Reading a nanobody's interface with a PqqD family protein

The target is a PqqD family protein from an Acidobacteriota bacterium: MKRKRNFLAMTPLRARDWNVGEDGRVRVLVPRYGSHRFGRWLAARVDRGPIRVRLDQTGSLVWKACDGTRNVAQIAEQVAPDLQAGSDEIHDRMSTYFRELEVSRFIRWQ

The starting binder is a nanobody of 122 residues: QVQLQESGGGLVQAGGSLRLSCAAAGRTSIINIIGWFRQAPGKEREFVGTMRWSGGSTYYADSVKGRFIISRDNAKNTVYLQMNSLKPEDTAVYYCAAELKLGEFMYLDFYWGQGTQVTVSS

This is the structural model for those sequences.
């Protein structure tokens, strides 16, 4: 995977557990651990289970489309009607979003 | 990361007043909404009131509207909950909580402080 180029032809696949809340919006579940032993686990302590990252309506639509069967260009076309912005702005926001999803390891590329 | 630390809880007689503080530290520029929730023993955590970090608009639960006031000291990155006309029903652990904007279209579900006990005696 190479070129920082043909990003639009890359196909994303969700790599985290998730669920949908009563508001119809996605929560991506991120484990809280990653420290040392448990002690903190303790941690536990703030023991509310995994960290829940809430996606807004647009983010949720894009996330649901990241099922490994559509590339970025196809996903952008699918959600464009829900964005009330010019096409250039939509592409910039989508690029930012996918970069964030990649860095956080919420998705991987097929 | 954002850290939230509540303080100001205690014992107060019904009809009295108490002011809670929530000091926000760290990367506070990502706070979207900050506010207060409470949990009485044996009950679910309930919404009390919130303030948008930008602009400062507030919203309150009906049970506290008119009695509780949320305010903010920008210089200290501290949000206050002024609680007036307190009732025994207001007895609970009060939590400061913030919704953080994590990125484009992404938010952290409320990040909670440790809580501070408020006890209203009759």
């Amino acid at each position: 995977m190479k070129r920082k180029r043909n990003f639009l032809a890359m196909t994303p696949l969700r790599a985290r557990d998730w669920n949908v809340g009563e508001d119809g919006r996605v929560r991506v579940l991120v484990p809280r651990y990653g420290s040392h032993r448990f002690g903190r686990w303790l941690a536990a302590r703030v023991d509310r289970g995994p960290i829940r990252v809430r996606l807004d309506q647009t983010g949720s639509l894009v996330w649901k489309a990241c099922d490994g069967t559509r590339n970025v260009a196809q996903i952008a076309e699918q959600v464009a009607p829900d964005l009330q912005a010019g096409s250039d702005e939509i592409h910039d926001r989508m690029s930012t979003y996918f970069r964030e999803l990649e860095v956080s390891r919420f998705i991987r590329w097929q | 990361q954002v850290q939230l630390q509540e303080s100001g809880g205690g014992l107060v007689q019904a009809g009295g007043s108490l002011r809670l503080s929530c000091a926000a530290a760290g990367r506070t520029s990502i706070i979207n909404i900050i506010g207060w929730f409470r949990q009485a023993p044996g009950k679910e955590r309930e919404f009390v009131g919130t303030m948008r970090w930008s602009g400062g608009s507030t919203y309150y639960a009906d049970s506290v509207k008119g009695r509780f006031i949320i305010s903010r000291d920008n210089a200290k990155n501290t949000v206050y909950l002024q609680m007036n006309s307190l009732k025994p029903e207001d007895t609970a652990v009060y939590y400061c909580a913030a919704e953080l904007k994590l990125g484009e279209f992404m938010y952290l579900d409320f990040y909670w402080g440790q809580g501070t006990q408020v006890t209203v005696s009759s």

The site combines a stretch of target strand, R52 through L55, the loop residue D56, and helical residues including T58, G59, R93, Y97 and E100. The nanobody reaches it with its third binding loop, CDR3. Residues are numbered sequentially along each chain, not by an antibody scheme. Every structure and every effect on binding here comes from a prediction model, and none is measured. Each mutant is built on and compared with the baseline, meaning the best design so far.

Do the binder changes F105Q and Y107W together gain affinity? No, predicted affinity falls, and the model cannot place the mutant reliably. In the baseline, F105 lies against the target's D56, T58, G59, R93 and Y97, while Y107 rests on the target's R54 and D56. Glutamine makes the first position polar and tryptophan enlarges the second, so either could be responsible.

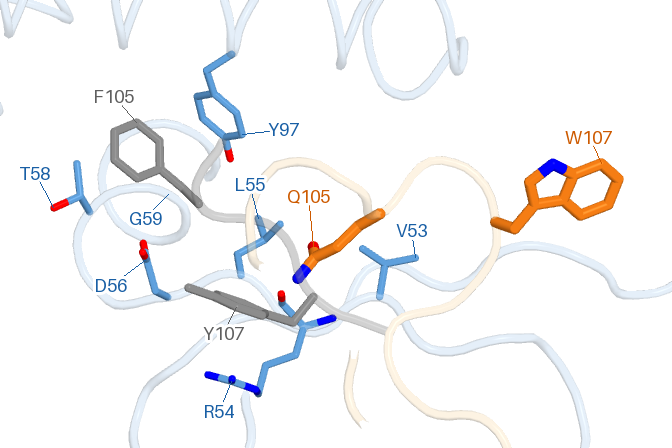
F105Q and Y107W are overlaid on the baseline pose near the target's R54, D56 and Y97, with old side chains gray, new ones orange and target residues blue. Dashes in these pictures mark polar contacts in a single prediction; only those that persist from model to model count as bonds in the text.

How do L102A, E104N and F105H affect the favorability of binding? It is predicted to go down, with no trustworthy pose. The binder's L102 normally touches the target's V53, and its E104 forms a salt bridge with the target's R93. This mutant trims the leucine, removes the charge and puts a more polar ring at 105, and those effects cannot be separated.

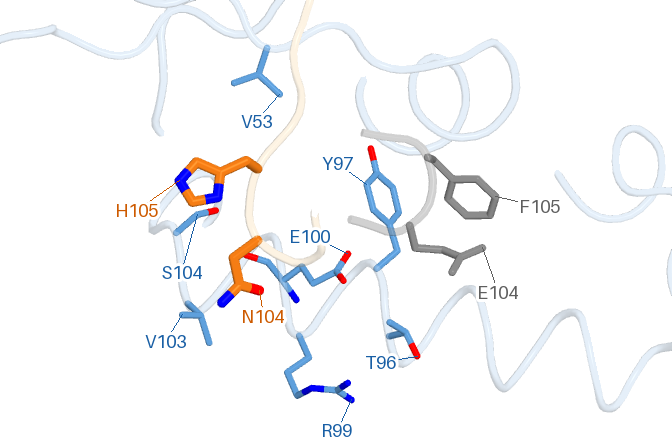
F105H and E104N are overlaid on the baseline pose near the target's V53, Y97 and E100.

Does Y107D undermine what the baseline does well? Yes, modelled binding weakens and the pose becomes uncertain. An acid beside the target's R54 sounds attractive, but the target's acidic D56 is also close. Aspartate probably gives up the ring's broad contact with both while adding repulsion from D56.

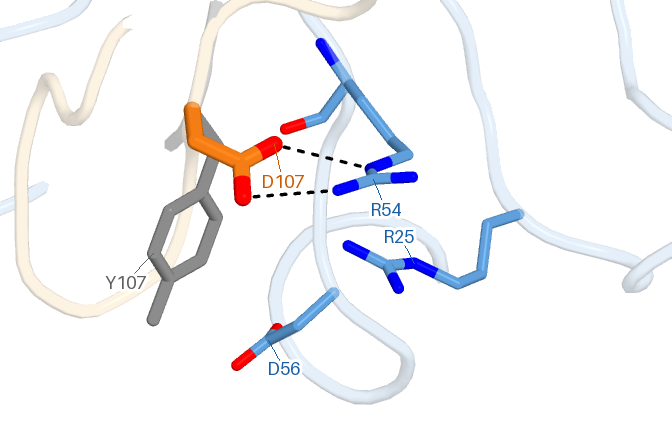
Y107D is shown with the target's R25, R54 and D56.

Would ordering F105L give you a better binder? No, the prediction is a worse one, without a dependable pose. Leucine is still hydrophobic, but it is smaller and lacks a flat ring. This single change suggests that the surface around the target's G59 and Y97 needs phenylalanine's size or shape as well as its oiliness.

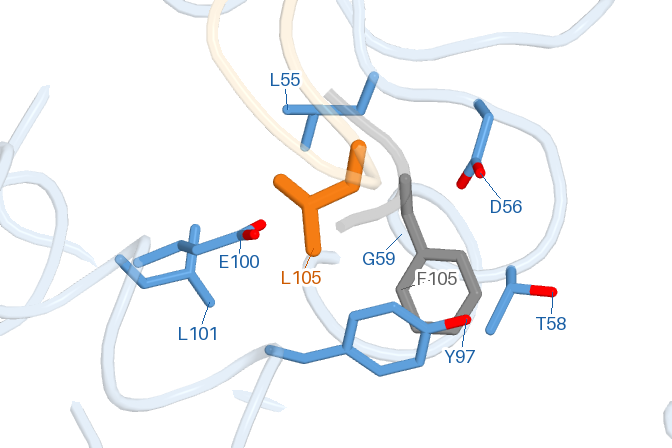
F105L is shown with the target's L55, D56, T58, G59 and Y97.

Does pairing F105Q with D109W gain affinity? No, computed affinity drops, and no convincing complex emerges. The binder's D109 has a salt bridge and a backbone hydrogen bond to the target's R52. Tryptophan cannot supply that salt bridge, but the ring at 105 is also gone, so its own cost is unknown.

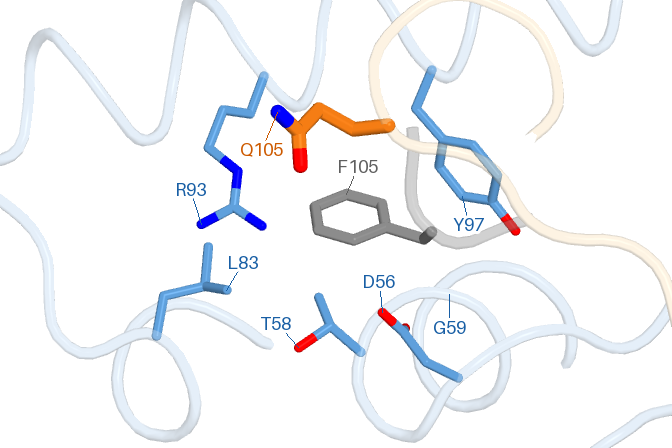
F105Q is overlaid on the baseline pose among the target's D56, T58, G59, R93 and Y97.

What do F105I, Y107E and D109R do to the favorability of binding? The model has it going down and cannot settle on a pose. Both of the binder's aromatic contacts disappear, and an arginine replaces the acid that faces the target's R52. Lost packing and charge repulsion are both plausible causes.

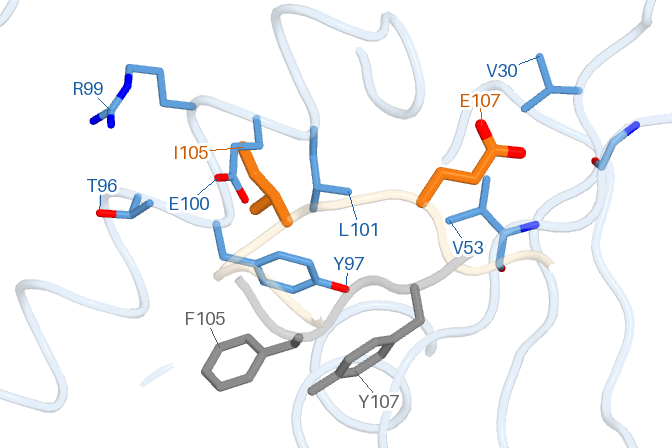
F105I and Y107E are overlaid on the baseline pose near the target's V53, Y97 and E100.

Do L102T and F105A undermine the baseline's hold on the target? Yes, predicted binding is poorer and the placement unreliable. Threonine offers the target's V53 less hydrophobic surface than leucine does, and alanine leaves only a methyl group where the ring meets the target's Y97. Since position 105 changes too, this says little about 102 alone.

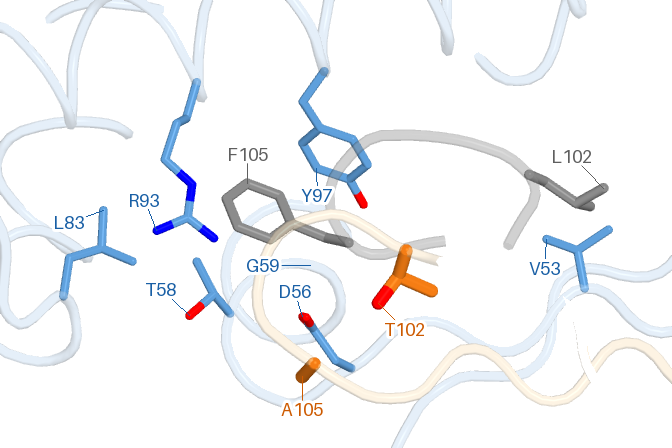
F105A and L102T are overlaid on the baseline pose near the target's V53, G59 and Y97.

Would ordering F105T alone get you a better binder? No, expect a worse one, again with no credible pose. The hydrogen bond from binder position 105 to the target's D56 runs between backbones, so threonine could in principle keep it. The likelier loss is the ring's packing, just as with leucine.

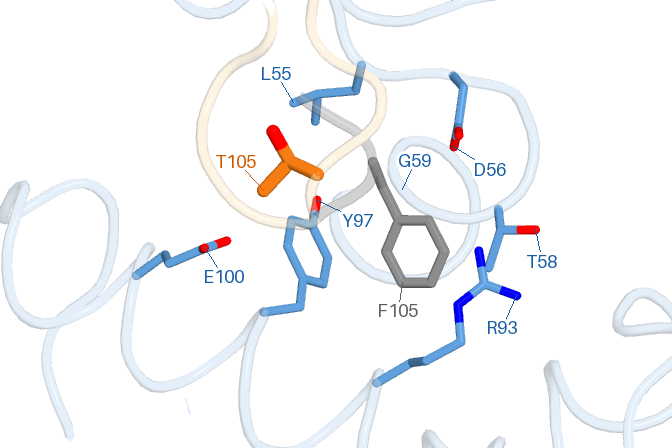
F105T is overlaid on the baseline pose among the target's D56, T58, G59 and Y97.

Is L108V a gain-of-affinity change? No, predicted affinity is about the same, and the baseline stays. The binder's L108 only grazes the target's I51 and R52, and valine still grazes R52. The neighboring D109 loses its contacts with R52 at no evident cost, which suggests that this pairing contributes little here.

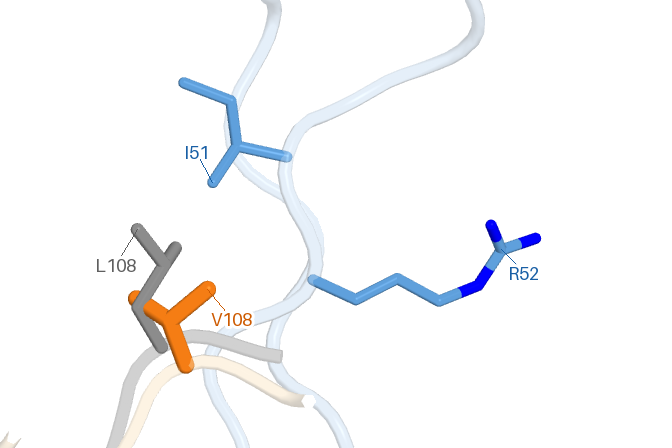
L108V is shown with the target's I51 and R52.

How does E99I affect the favorability of binding? It goes up sharply in the prediction, and this mutant becomes the baseline. The binder's E99 had a salt bridge with the target's R54, which isoleucine hardly reaches. Meanwhile the binder's D109 leaves the target's R52 and pairs with R54 instead. That exchange may suit the loop, but the contacts do not readily explain so large a gain.

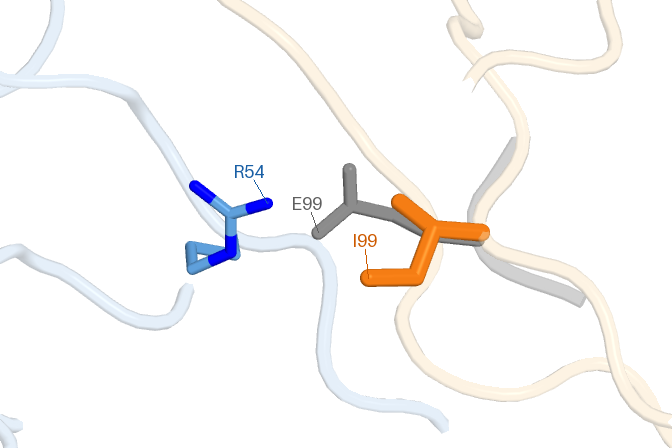
E99I is shown with the target's R54.

Do G103S and D109E undermine the baseline's strengths? No, they are predicted to build on them, and both are carried forward. Where the binder's glycine scarcely met the target's E100, serine forms a hydrogen bond to it. The longer acid at 109 keeps the salt bridge to the target's R54, adds bridges to R27 and R52, and restores the backbone hydrogen bond with R52. Nearby, the binder's F105 trades packing on the target's R93 for M94, and its E104 loses contact with the target's Y97 and E100. Both changes make chemical sense, though neither can take sole credit.

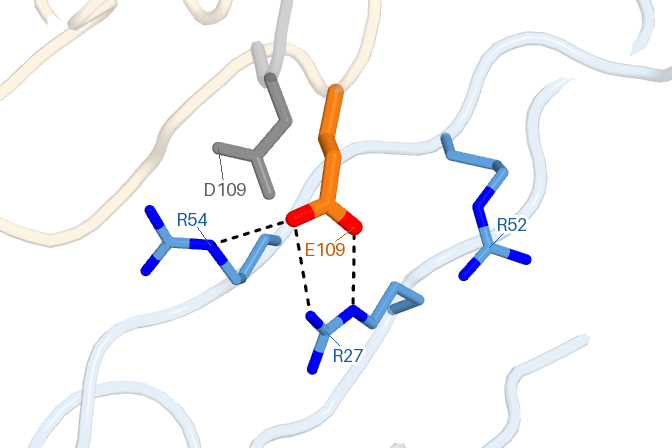
D109E is shown with the target's R27, R52 and R54.

Would ordering S29D, I34M and I99E together give you a better binder? Yes, a better one is predicted, and it becomes the baseline. Binder positions 29 and 34, in CDR1, have no lasting contact with the target before or after. The restored E99 lies against the target's R54 and regains its salt bridge. Removing this glutamate helped earlier, so its value may depend on its neighbors, now including E109, or the CDR1 changes may help indirectly.

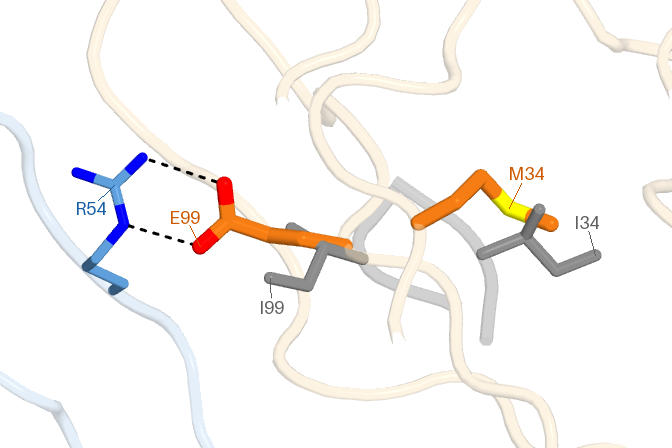
I99E and I34M are shown with the target's R54.

Does combining N32S, F105N and E109R gain affinity? No, predicted affinity falls steeply, and the model finds no reliable pose. The binder's N32 only brushes the target's R54, so the other changes are the stronger suspects. Asparagine replaces a ring that now also reaches the target's L83 and M94, and arginine puts positive charge where E109 pairs with the target's R27 and R54.

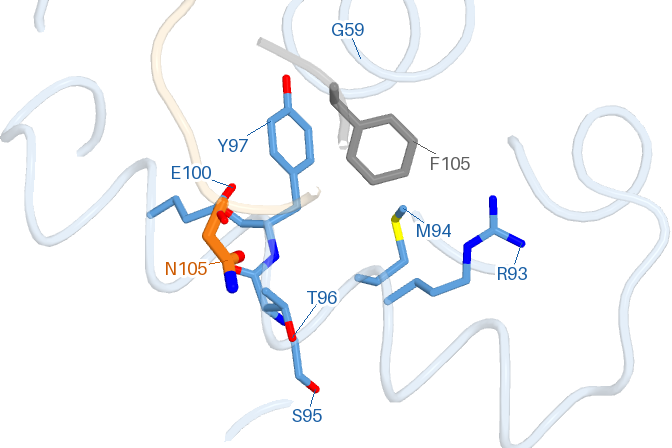
F105N is overlaid on the baseline pose near the target's G59, M94 and Y97.

How do E99A and E104L affect the favorability of binding? In the model it goes down a long way. The binder loses E99's salt bridge with the target's R54 and E104's with the target's R93, and the new side chains make only glancing contact. The pose shifts, taking the binder's F105 off the target's D56 and M94, and its M106 off the target's Y97. An earlier baseline did well without E99, which casts suspicion on E104L, but this mutant does not isolate it.

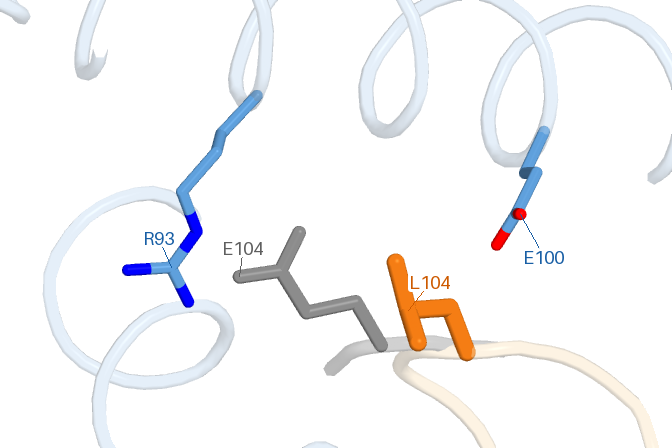
E104L is shown with the target's R93 and E100.

Do M106E and E109D undermine what the baseline does well? Yes, severely by prediction, leaving the pose undetermined. The binder's M106 nestles among the target's V53, L55, Y97, E100 and F106. Glutamate would put a charge in that largely hydrophobic pocket, beside another acid. This is a likely cause, although the shortened side chain at 109 may add to it.

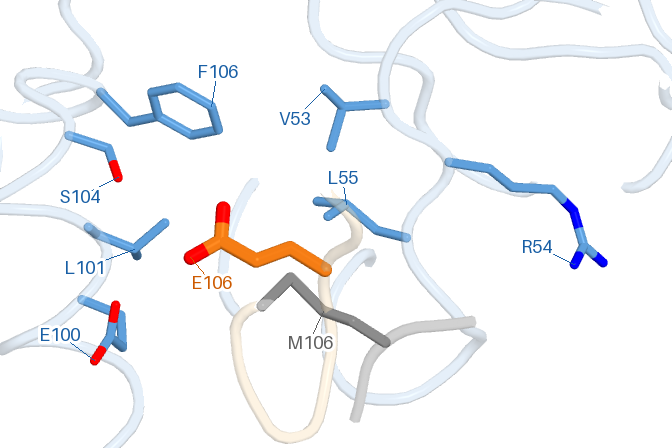
M106E is shown with the target's V53, L55, E100 and F106.

Would ordering Y107K give you a better binder? No, a much worse one is predicted. The backbone hydrogen bond to the target's R54 survives, but tyrosine's packing gives way to a positive charge close to that arginine. The pose shifts, and the binder's E109 loses its salt bridge with R54 while settling against the target's R27 and R52. Since aspartate also fares badly at 107, the ring itself probably matters, with repulsion an extra burden for lysine.

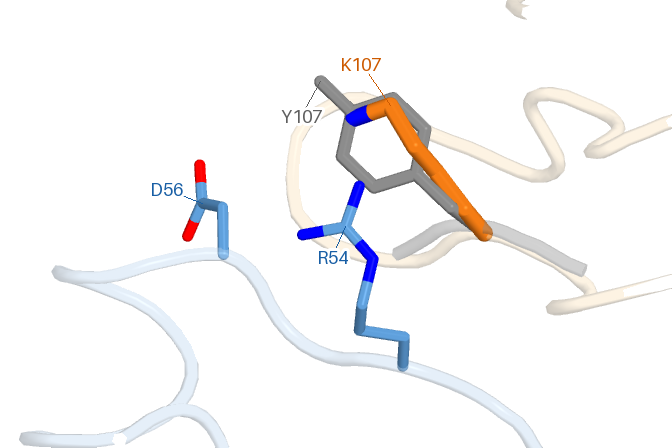
Y107K is shown with the target's R54 and D56.

Do S103H and E109D together gain affinity? No, computed affinity is greatly reduced. Histidine gives up serine's hydrogen bond to the target's E100 for packing and hydrogen bonds at the target's T96 and Y97, and the binder's L102 comes away from the target's V53. Aspartate at 109 pairs with the target's R52 and R54 but no longer with R27. Histidine's bulk or aspartate's shorter reach could be the cause, and either way new contacts need not mean a better fit.

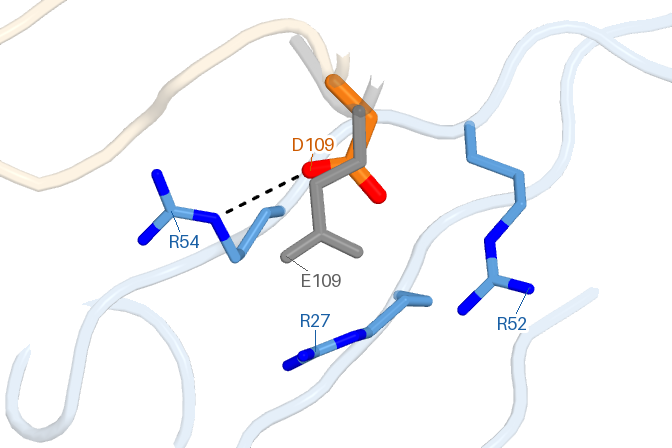
E109D is shown with the target's R27, R52 and R54.

The best design overall carries S29D, I34M, G103S and D109E, with position 99 back at its original glutamate. It has a confidently modelled interface and is predicted to bind far better than the start: QVQLQESGGGLVQAGGSLRLSCAAAGRTDIINIMGWFRQAPGKEREFVGTMRWSGGSTYYADSVKGRFIISRDNAKNTVYLQMNSLKPEDTAVYYCAAELKLSEFMYLEFYWGQGTQVTVSS

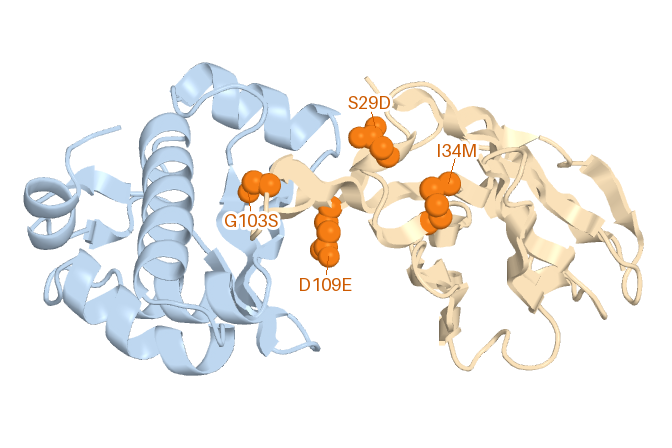
The whole final complex shows the target in pale blue and the binder in pale orange, with side chains that differ from the start as orange spheres.

Against this target, the predictions favor a CDR3 that lies along the exposed strand, with backbone hydrogen bonds from binder positions 105, 107 and 109 to the target's D56, R54 and R52. The clearest side-chain preferences are phenylalanine at 105, against the target's G59, M94 and Y97, and tyrosine at 107, over its R54. With less direct evidence, they favor methionine at 106 in the hydrophobic pocket and leucine at 102 against the target's V53.

Around that core, the predictions favor acids facing the target's arginines, with glutamate at binder position 104 for R93 and at 109 for R27 and R54, plus a small hydrogen bond donor at 103 for the target's E100. Position 99 can do well with glutamate or isoleucine, depending on context, and 108 tolerates valine. They argue against giving up the ring at 105 or 107, burying a charge at 106, and bringing positive side chains up to the target's arginine-rich strand.